Antibody edits against a DUF4160 domain-containing protein

The binder covers a surface made of a loop, the strand that follows it and a neighboring helical face, where acidic side chains lie among hydrophobic ones. This surface belongs to a DUF4160 domain-containing protein from Pseudomonadota, and the binder is an antibody Fv with a heavy chain (HC) and a light chain (LC). All structures and binding changes here are computed predictions, unconfirmed by measurement.

Target: MPTVLRKYGLRFHFYGFDMGEPRHIHVAGHGGTAKIWLEPIELVEAKGFNAGDLKRIMEVVTDHHGQFVEAWDEFSKSVS

Starting design: VH: EVQLVQSGAEVKKPGSSVKVSCKASGGTFSDYGISWVRQAPGQGLEWMGGIIPRVDTTNYAQKFQGRVTITADESTSTAYMELSSLRSEDTAVYYCARTHPVNLGFIESWGQGTLVTVSS VL: NFMLTQPHSVSESPGKTVTISCTRSSGKAYLFPAYWYQQRPGSAPTTVIYRGNKRPSGVPDRFSGSIDSSSNSASLTISGLKTEDEADYYCQSYDIIRFITVFGGGTKLTVL

Binder residues carry an HC or LC label, and unlabelled residues are the target's. Numbering is sequential along each chain. Each mutant is made from and compared with the current lead, which at first is the starting design.

1. Where does LC L31Y/I97N stand relative to the current lead? Result: Far behind in predicted binding, so neither edit is kept. In the lead, LC L31 in CDR-L1 makes a backbone-to-backbone hydrogen bond with I41 and rests against I41 and H65, while LC I97 in CDR-L3 lies along K55, M58 and E59. The mutant cannot be placed reliably on the target, so its contacts are unknown. Tyrosine may be too bulky or asparagine too polar, but their effects cannot be separated.

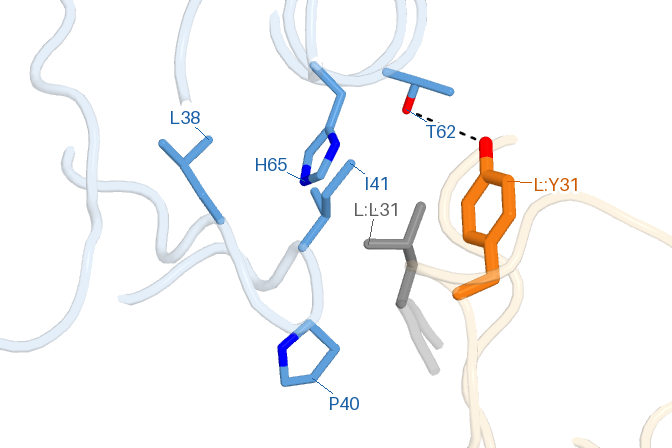
LC L31Y near target P40, I41 and H65, with the old side chain in gray, the new one in orange and target residues in blue. Throughout, dashed lines are the polar contacts of just the one model drawn; the text counts only contacts that most of the models share.

2. Would LC Y30R/I96V strengthen the binder's grip? Result: Yes, predicted binding is much stronger, and this mutant becomes the current lead. LC Y30 only grazes P40, whereas arginine forms a salt bridge with E39. At LC 96, the smaller valine gives up I41 but keeps M58. Elsewhere, HC T57 meets A51 and HC H100 hydrogen-bonds to the V44 backbone, while HC V102 loses V44. Pairing a positive charge with the acidic loop is a plausible source of the gain, although neither edit is tested alone.

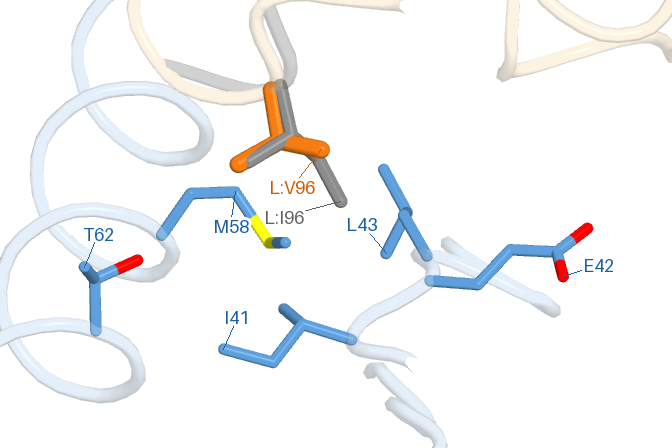
LC I96V with target I41, L43 and M58.

3. What is the verdict on LC F99E? Result: Strongly detrimental in the prediction, and the lead stays. The ring of LC F99, in CDR-L3, sits against A51, L54 and K55 on the helical face. No trustworthy bound arrangement emerges with glutamate. A nearby lysine might seem to invite an acid, but the patch is largely nonpolar, and burying a charge in place of the ring is probably costly.

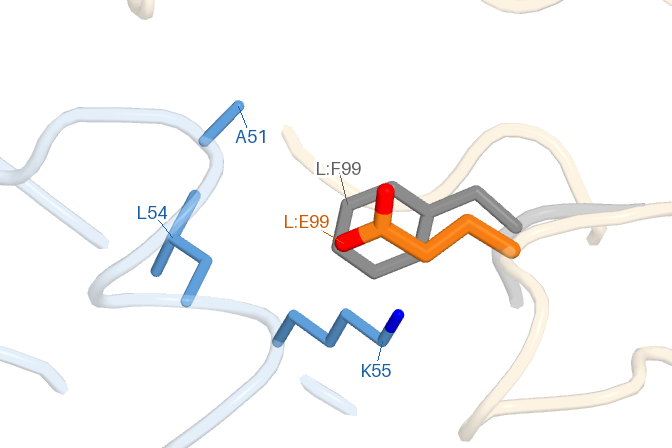
LC F99E beside target A51, L54 and K55.

4. How does HC H100I/LC R30K compare with the current lead? Result: It is predicted to fall behind and is set aside. Isoleucine at HC 100, in CDR-H3, still touches V44, but its side chain cannot make histidine's hydrogen bond to that backbone. Lysine at LC 30 keeps the positive charge yet loses the E39 salt bridge and merely brushes P40. LC L31 also loses its packing against I41. Either missing polar link could contribute.

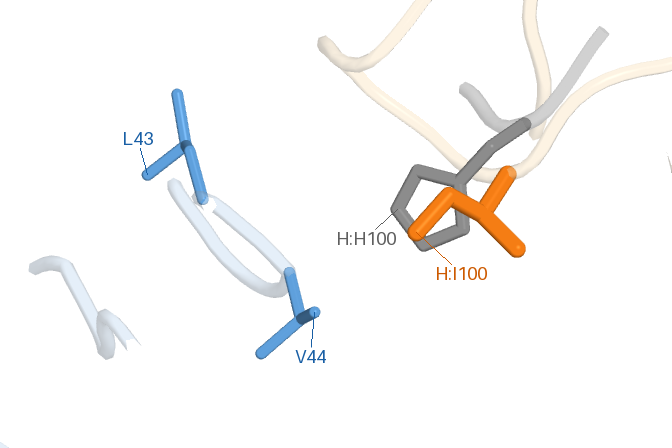
HC H100I beside target L43 and V44.

5. Would HC V102H/LC I97F tighten the hold on the target? Result: No, the modelled hold weakens, and the lead is unchanged. Both larger side chains reach further: histidine in CDR-H3 adds E45 and A46 to its L43 contact, and phenylalanine adds T62 to M58 and E59. However, HC V55 leaves L54, HC T57 leaves A51, and HC H100 loses its bond to the V44 backbone. The added bulk seems to gain local contact at the expense of the fit elsewhere.

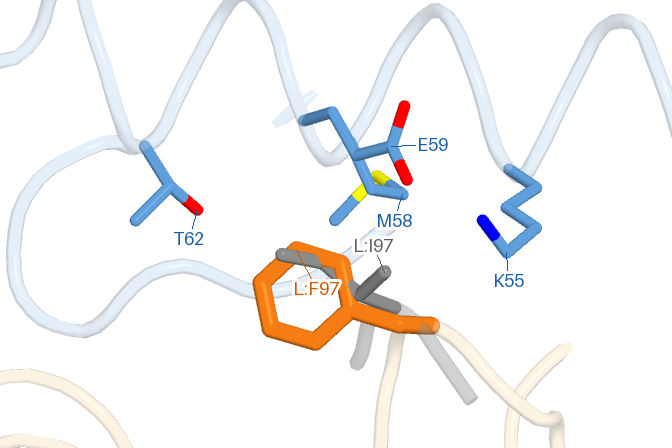
LC I97F with target K55, M58, E59 and T62.

6. Your verdict on LC F99M? Result: Detrimental to predicted binding, so phenylalanine stays. Methionine retains L54 but loses A51 and K55. Hydrophobic character alone appears insufficient here, perhaps because a slender, flexible chain covers less of the helix than a flat ring does.

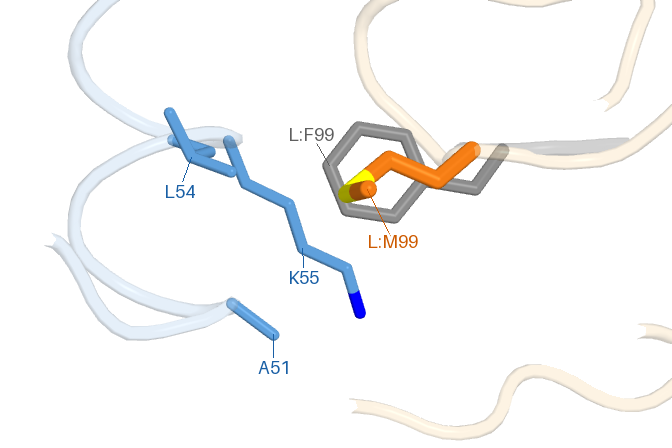
LC F99M near target A51, L54 and K55.

7. Where would you place HC N103E/LC I97F against the current lead? Result: Far behind, by computation, and it is dropped. HC N103, in CDR-H3, only skims E42 and L43 in this lead, while glutamate settles against E42, bringing like charges together. LC F97 again adds T62. The binder shifts, bringing HC V102 onto V44 and LC R51 onto P40, but separating HC H100 from V44 and HC T57 from A51. Charge repulsion is a reasonable suspect, though the ring may share the blame.

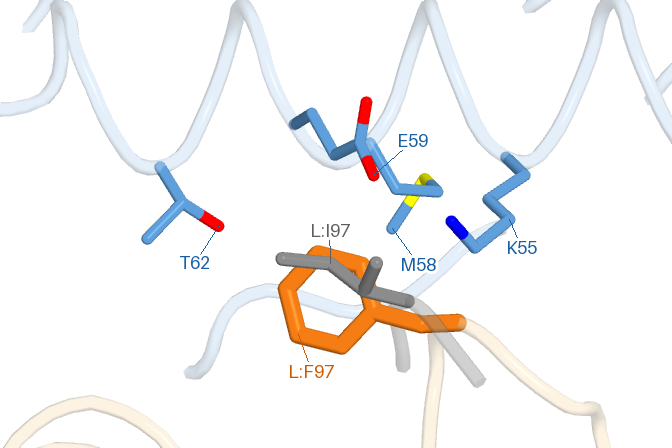
LC I97F alongside target M58, E59 and T62.

8. Would HC T57M strengthen the grip? Result: Yes, predicted binding improves, and the edit joins the current lead. This CDR-H2 position contacts A51 with either side chain. Elsewhere, HC V102 regains V44 and LC F99 reaches M58, while HC H100 loses its bond to the V44 backbone and LC R51 parts from E42. A longer nonpolar side chain may suit the surface around A51, but these mixed changes do not clearly explain the gain.

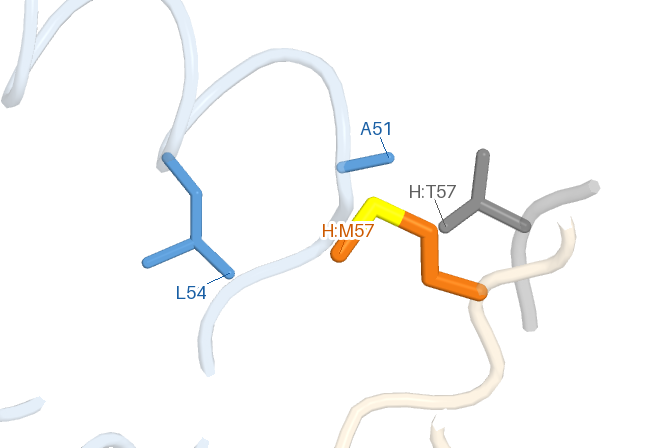
HC T57M beside target A51 and L54.

9. What is the verdict on HC H100L/LC I97W? Result: Very detrimental as modelled, and neither edit carries forward. HC H100 rests on V44, whereas leucine only grazes E42. Tryptophan keeps M58 and E59 but loses the isoleucine's contacts with K55 and T62. HC M57 gains L54 and HC N59 hydrogen-bonds to K55, yet HC V102 leaves V44 and E45, and HC N103 loses the hydrogen bond it makes to E42 in this lead. Together the edits appear to draw CDR-H3 off the strand.

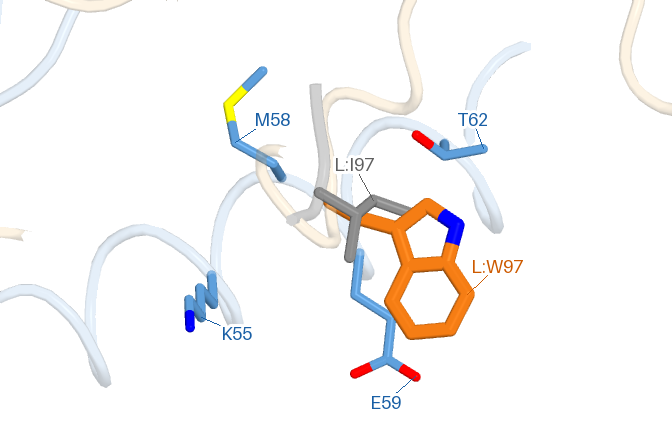
LC I97W with target K55, M58, E59 and T62.

10. Where does HC V55I/F106L stand relative to the current lead? Result: Far behind in predicted binding, so the lead holds. HC V55, in CDR-H2, touches A46 and L54, while the larger isoleucine touches only L54. At HC 106, in CDR-H3, leucine makes fuller contact with E42 than phenylalanine does. Such modest differences explain neither the size of the drop nor which edit causes it.

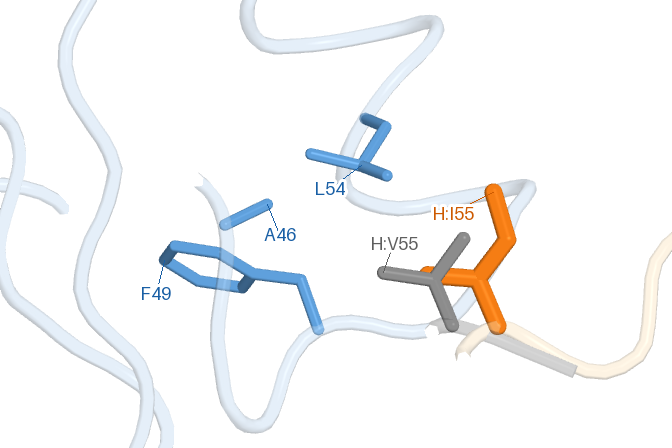
HC V55I near target A46, F49 and L54.

11. Would LC I97W on its own improve the grip? Result: No, the predicted grip is much weaker, and isoleucine stays. Tryptophan touches E59 and T62 but gives up K55 and M58. Once more HC M57 gains L54 and HC N59 bonds to K55, while along the strand HC H100 loses V44, HC V102 loses E45 and HC N103 loses its E42 bond. This edit is harmful even without a partner, possibly because the large ring changes how the whole Fv sits.

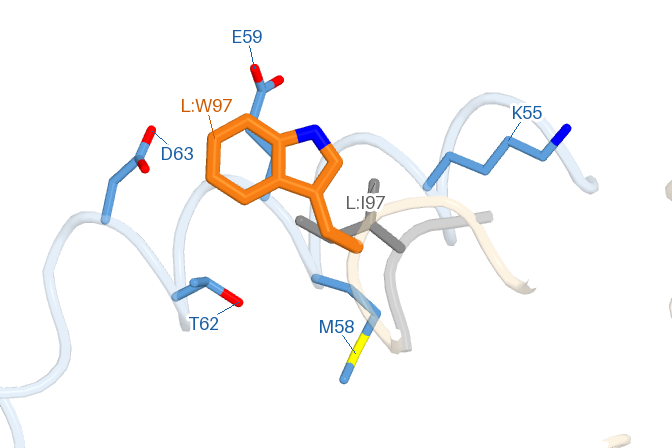
LC I97W among target K55, M58, E59, T62 and D63.

12. How would you judge LC L31N? Result: Detrimental in the prediction, and it is not kept. The backbone hydrogen bond and the packing with I41 both survive, but asparagine loses H65. HC V102 also leaves E45, and LC I97 leaves M58. The backbone bond does not require leucine, so its advantage probably lies in the nonpolar bulk it places against I41 and H65.

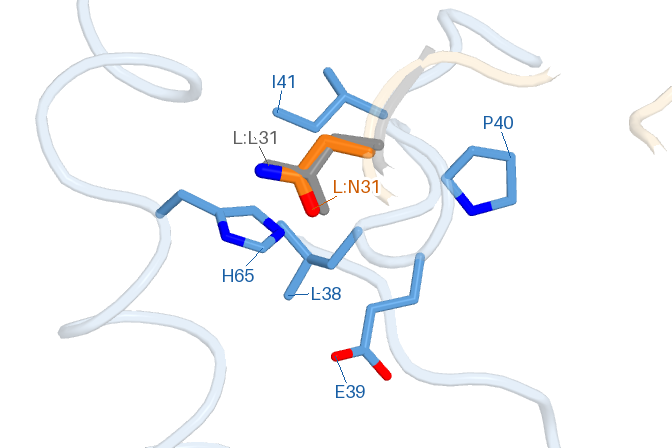
LC L31N with target P40, I41 and H65.

13. How does LC F99I rank against the current lead? Result: Far behind in computed binding, leaving the lead in place. Phenylalanine here spans L54, K55 and M58, while isoleucine scarcely reaches K55. The contact of HC V102 with E45 and the bond from HC N103 to E42 also disappear. As with methionine, a nonpolar replacement seems to lack the breadth of the ring.

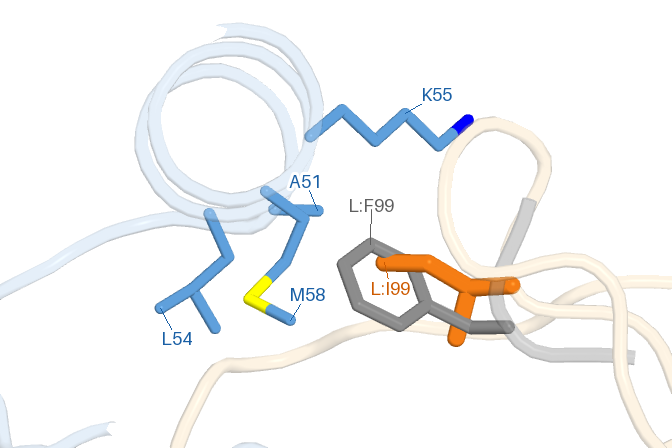
LC F99I near target A51, L54, K55 and M58.

14. Would HC N103H strengthen the hold on the target? Result: Yes, binding is predicted to strengthen, and this mutant becomes the current lead. Histidine preserves the hydrogen bond to E42 and also lies against that residue. HC R54, in CDR-H2, now hydrogen-bonds to the backbone of L43 and V44, and HC M57 reaches L54. In exchange, HC H100 loses V44 and HC V102 loses L43 and V44. The gain may come from the ring's closer fit, the new backbone bonds or both.

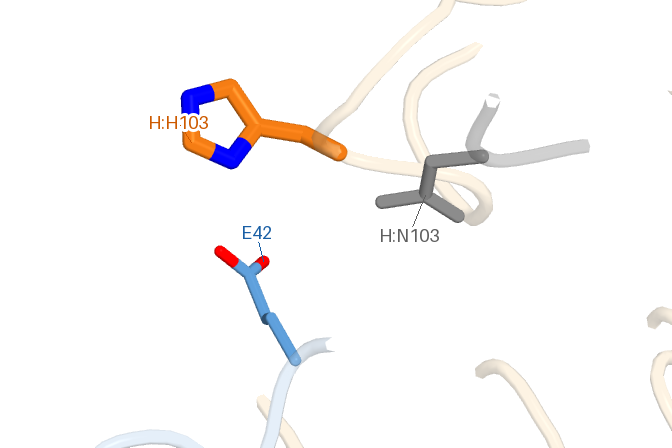
HC N103H beside target E42, with the old binder laid onto the new pose.

15. And the verdict on LC I97L? Result: Strongly detrimental to predicted binding, so the edit is dropped. Isoleucine in this lead touches E59 and T62, whereas leucine touches M58 and E59. HC V102 recovers L43, but HC R54 loses its bonds to the strand backbone and HC H103 loses its bond to E42. The side chains are isomers, which suggests that the position of the branch matters and that its effect carries across to the heavy chain.

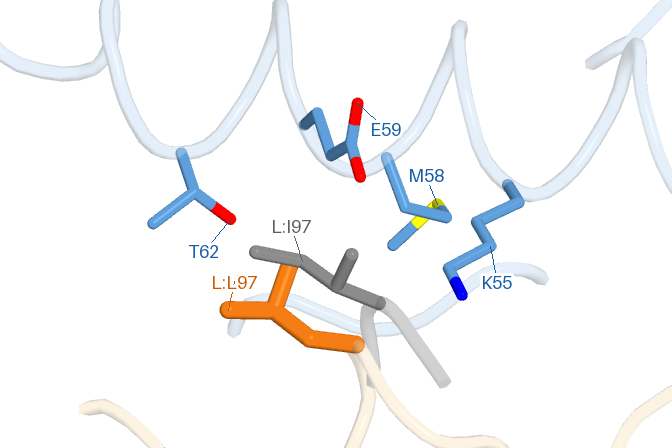
LC I97L with target K55, M58, E59 and T62.

16. Where does HC N59Q/H103Q stand against the current lead? Result: Far behind as predicted, and neither edit is kept. HC 59, in CDR-H2, only brushes K55 with either amide. Glutamine at HC 103 stays against E42 but makes no hydrogen bond to it, and HC R54 loses its backbone bonds. HC V102 gains L43 and E45, and LC Y94 bonds to the I41 backbone, evidently without compensating. The lost bonds cast suspicion on HC H103Q, but the pairing leaves that unproven.

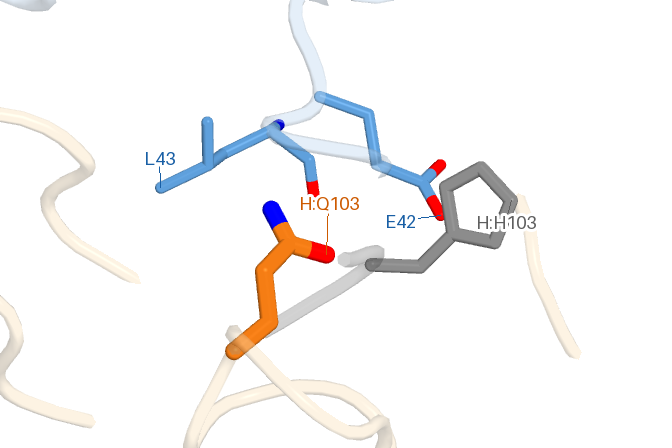
HC H103Q near target E42 and L43, with the old binder laid onto the new pose.

The best design overall is mutant 14, which carries HC T57M/N103H and LC Y30R/I96V. It is predicted to bind far better than the starting design, and its interface is modelled with confidence.

Final design: VH: EVQLVQSGAEVKKPGSSVKVSCKASGGTFSDYGISWVRQAPGQGLEWMGGIIPRVDMTNYAQKFQGRVTITADESTSTAYMELSSLRSEDTAVYYCARTHPVHLGFIESWGQGTLVTVSS VL: NFMLTQPHSVSESPGKTVTISCTRSSGKARLFPAYWYQQRPGSAPTTVIYRGNKRPSGVPDRFSGSIDSSSNSASLTISGLKTEDEADYYCQSYDVIRFITVFGGGTKLTVL

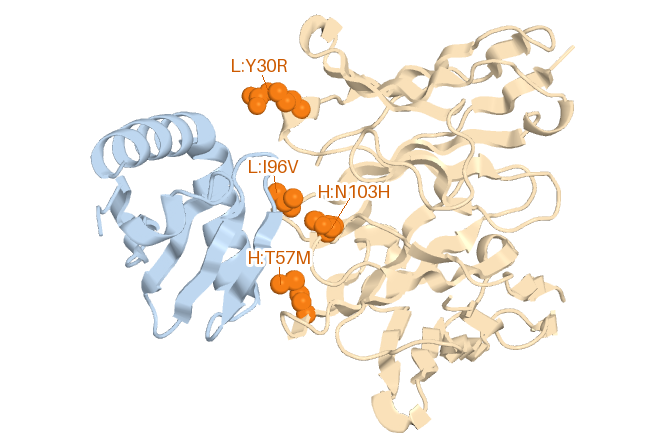
The whole final complex, with the target in pale blue, the binder in pale orange and the side chains that differ from the start as orange spheres.

What, then, does this target want from a binder? At its loop, the predictions favor arginine at LC 30 facing E39, an edit tested only together with valine at LC 96. They also favor leucine at LC 31, bonded through its backbone to I41 and reaching H65, with LC F32 and LC P33 covering I41 and P40.

Along the strand, they favor histidine at HC 103, which both touches and hydrogen-bonds to E42, in an arrangement that lets HC R54 bond to the backbone of L43 and V44. On the helical face, they favor nonpolar side chains of particular shapes: an aromatic ring at LC 99 across L54, K55 and M58, isoleucine at LC 97 against E59 and T62, and methionine at HC 57 over A51 and L54. Valines at HC 55 and LC 96 complete the cover of L54 and M58.

The predictions argue against trading the LC 99 ring for an acid or a non-aromatic hydrophobe, enlarging or rebranching LC 97, and putting a small polar residue at LC 31. With less certainty, because the edits come in pairs, they also disfavor an acid facing E42 and an aliphatic replacement for HC H100. Even a conservative edit needs to be judged across the whole interface, since contacts on the helix and the strand often change together.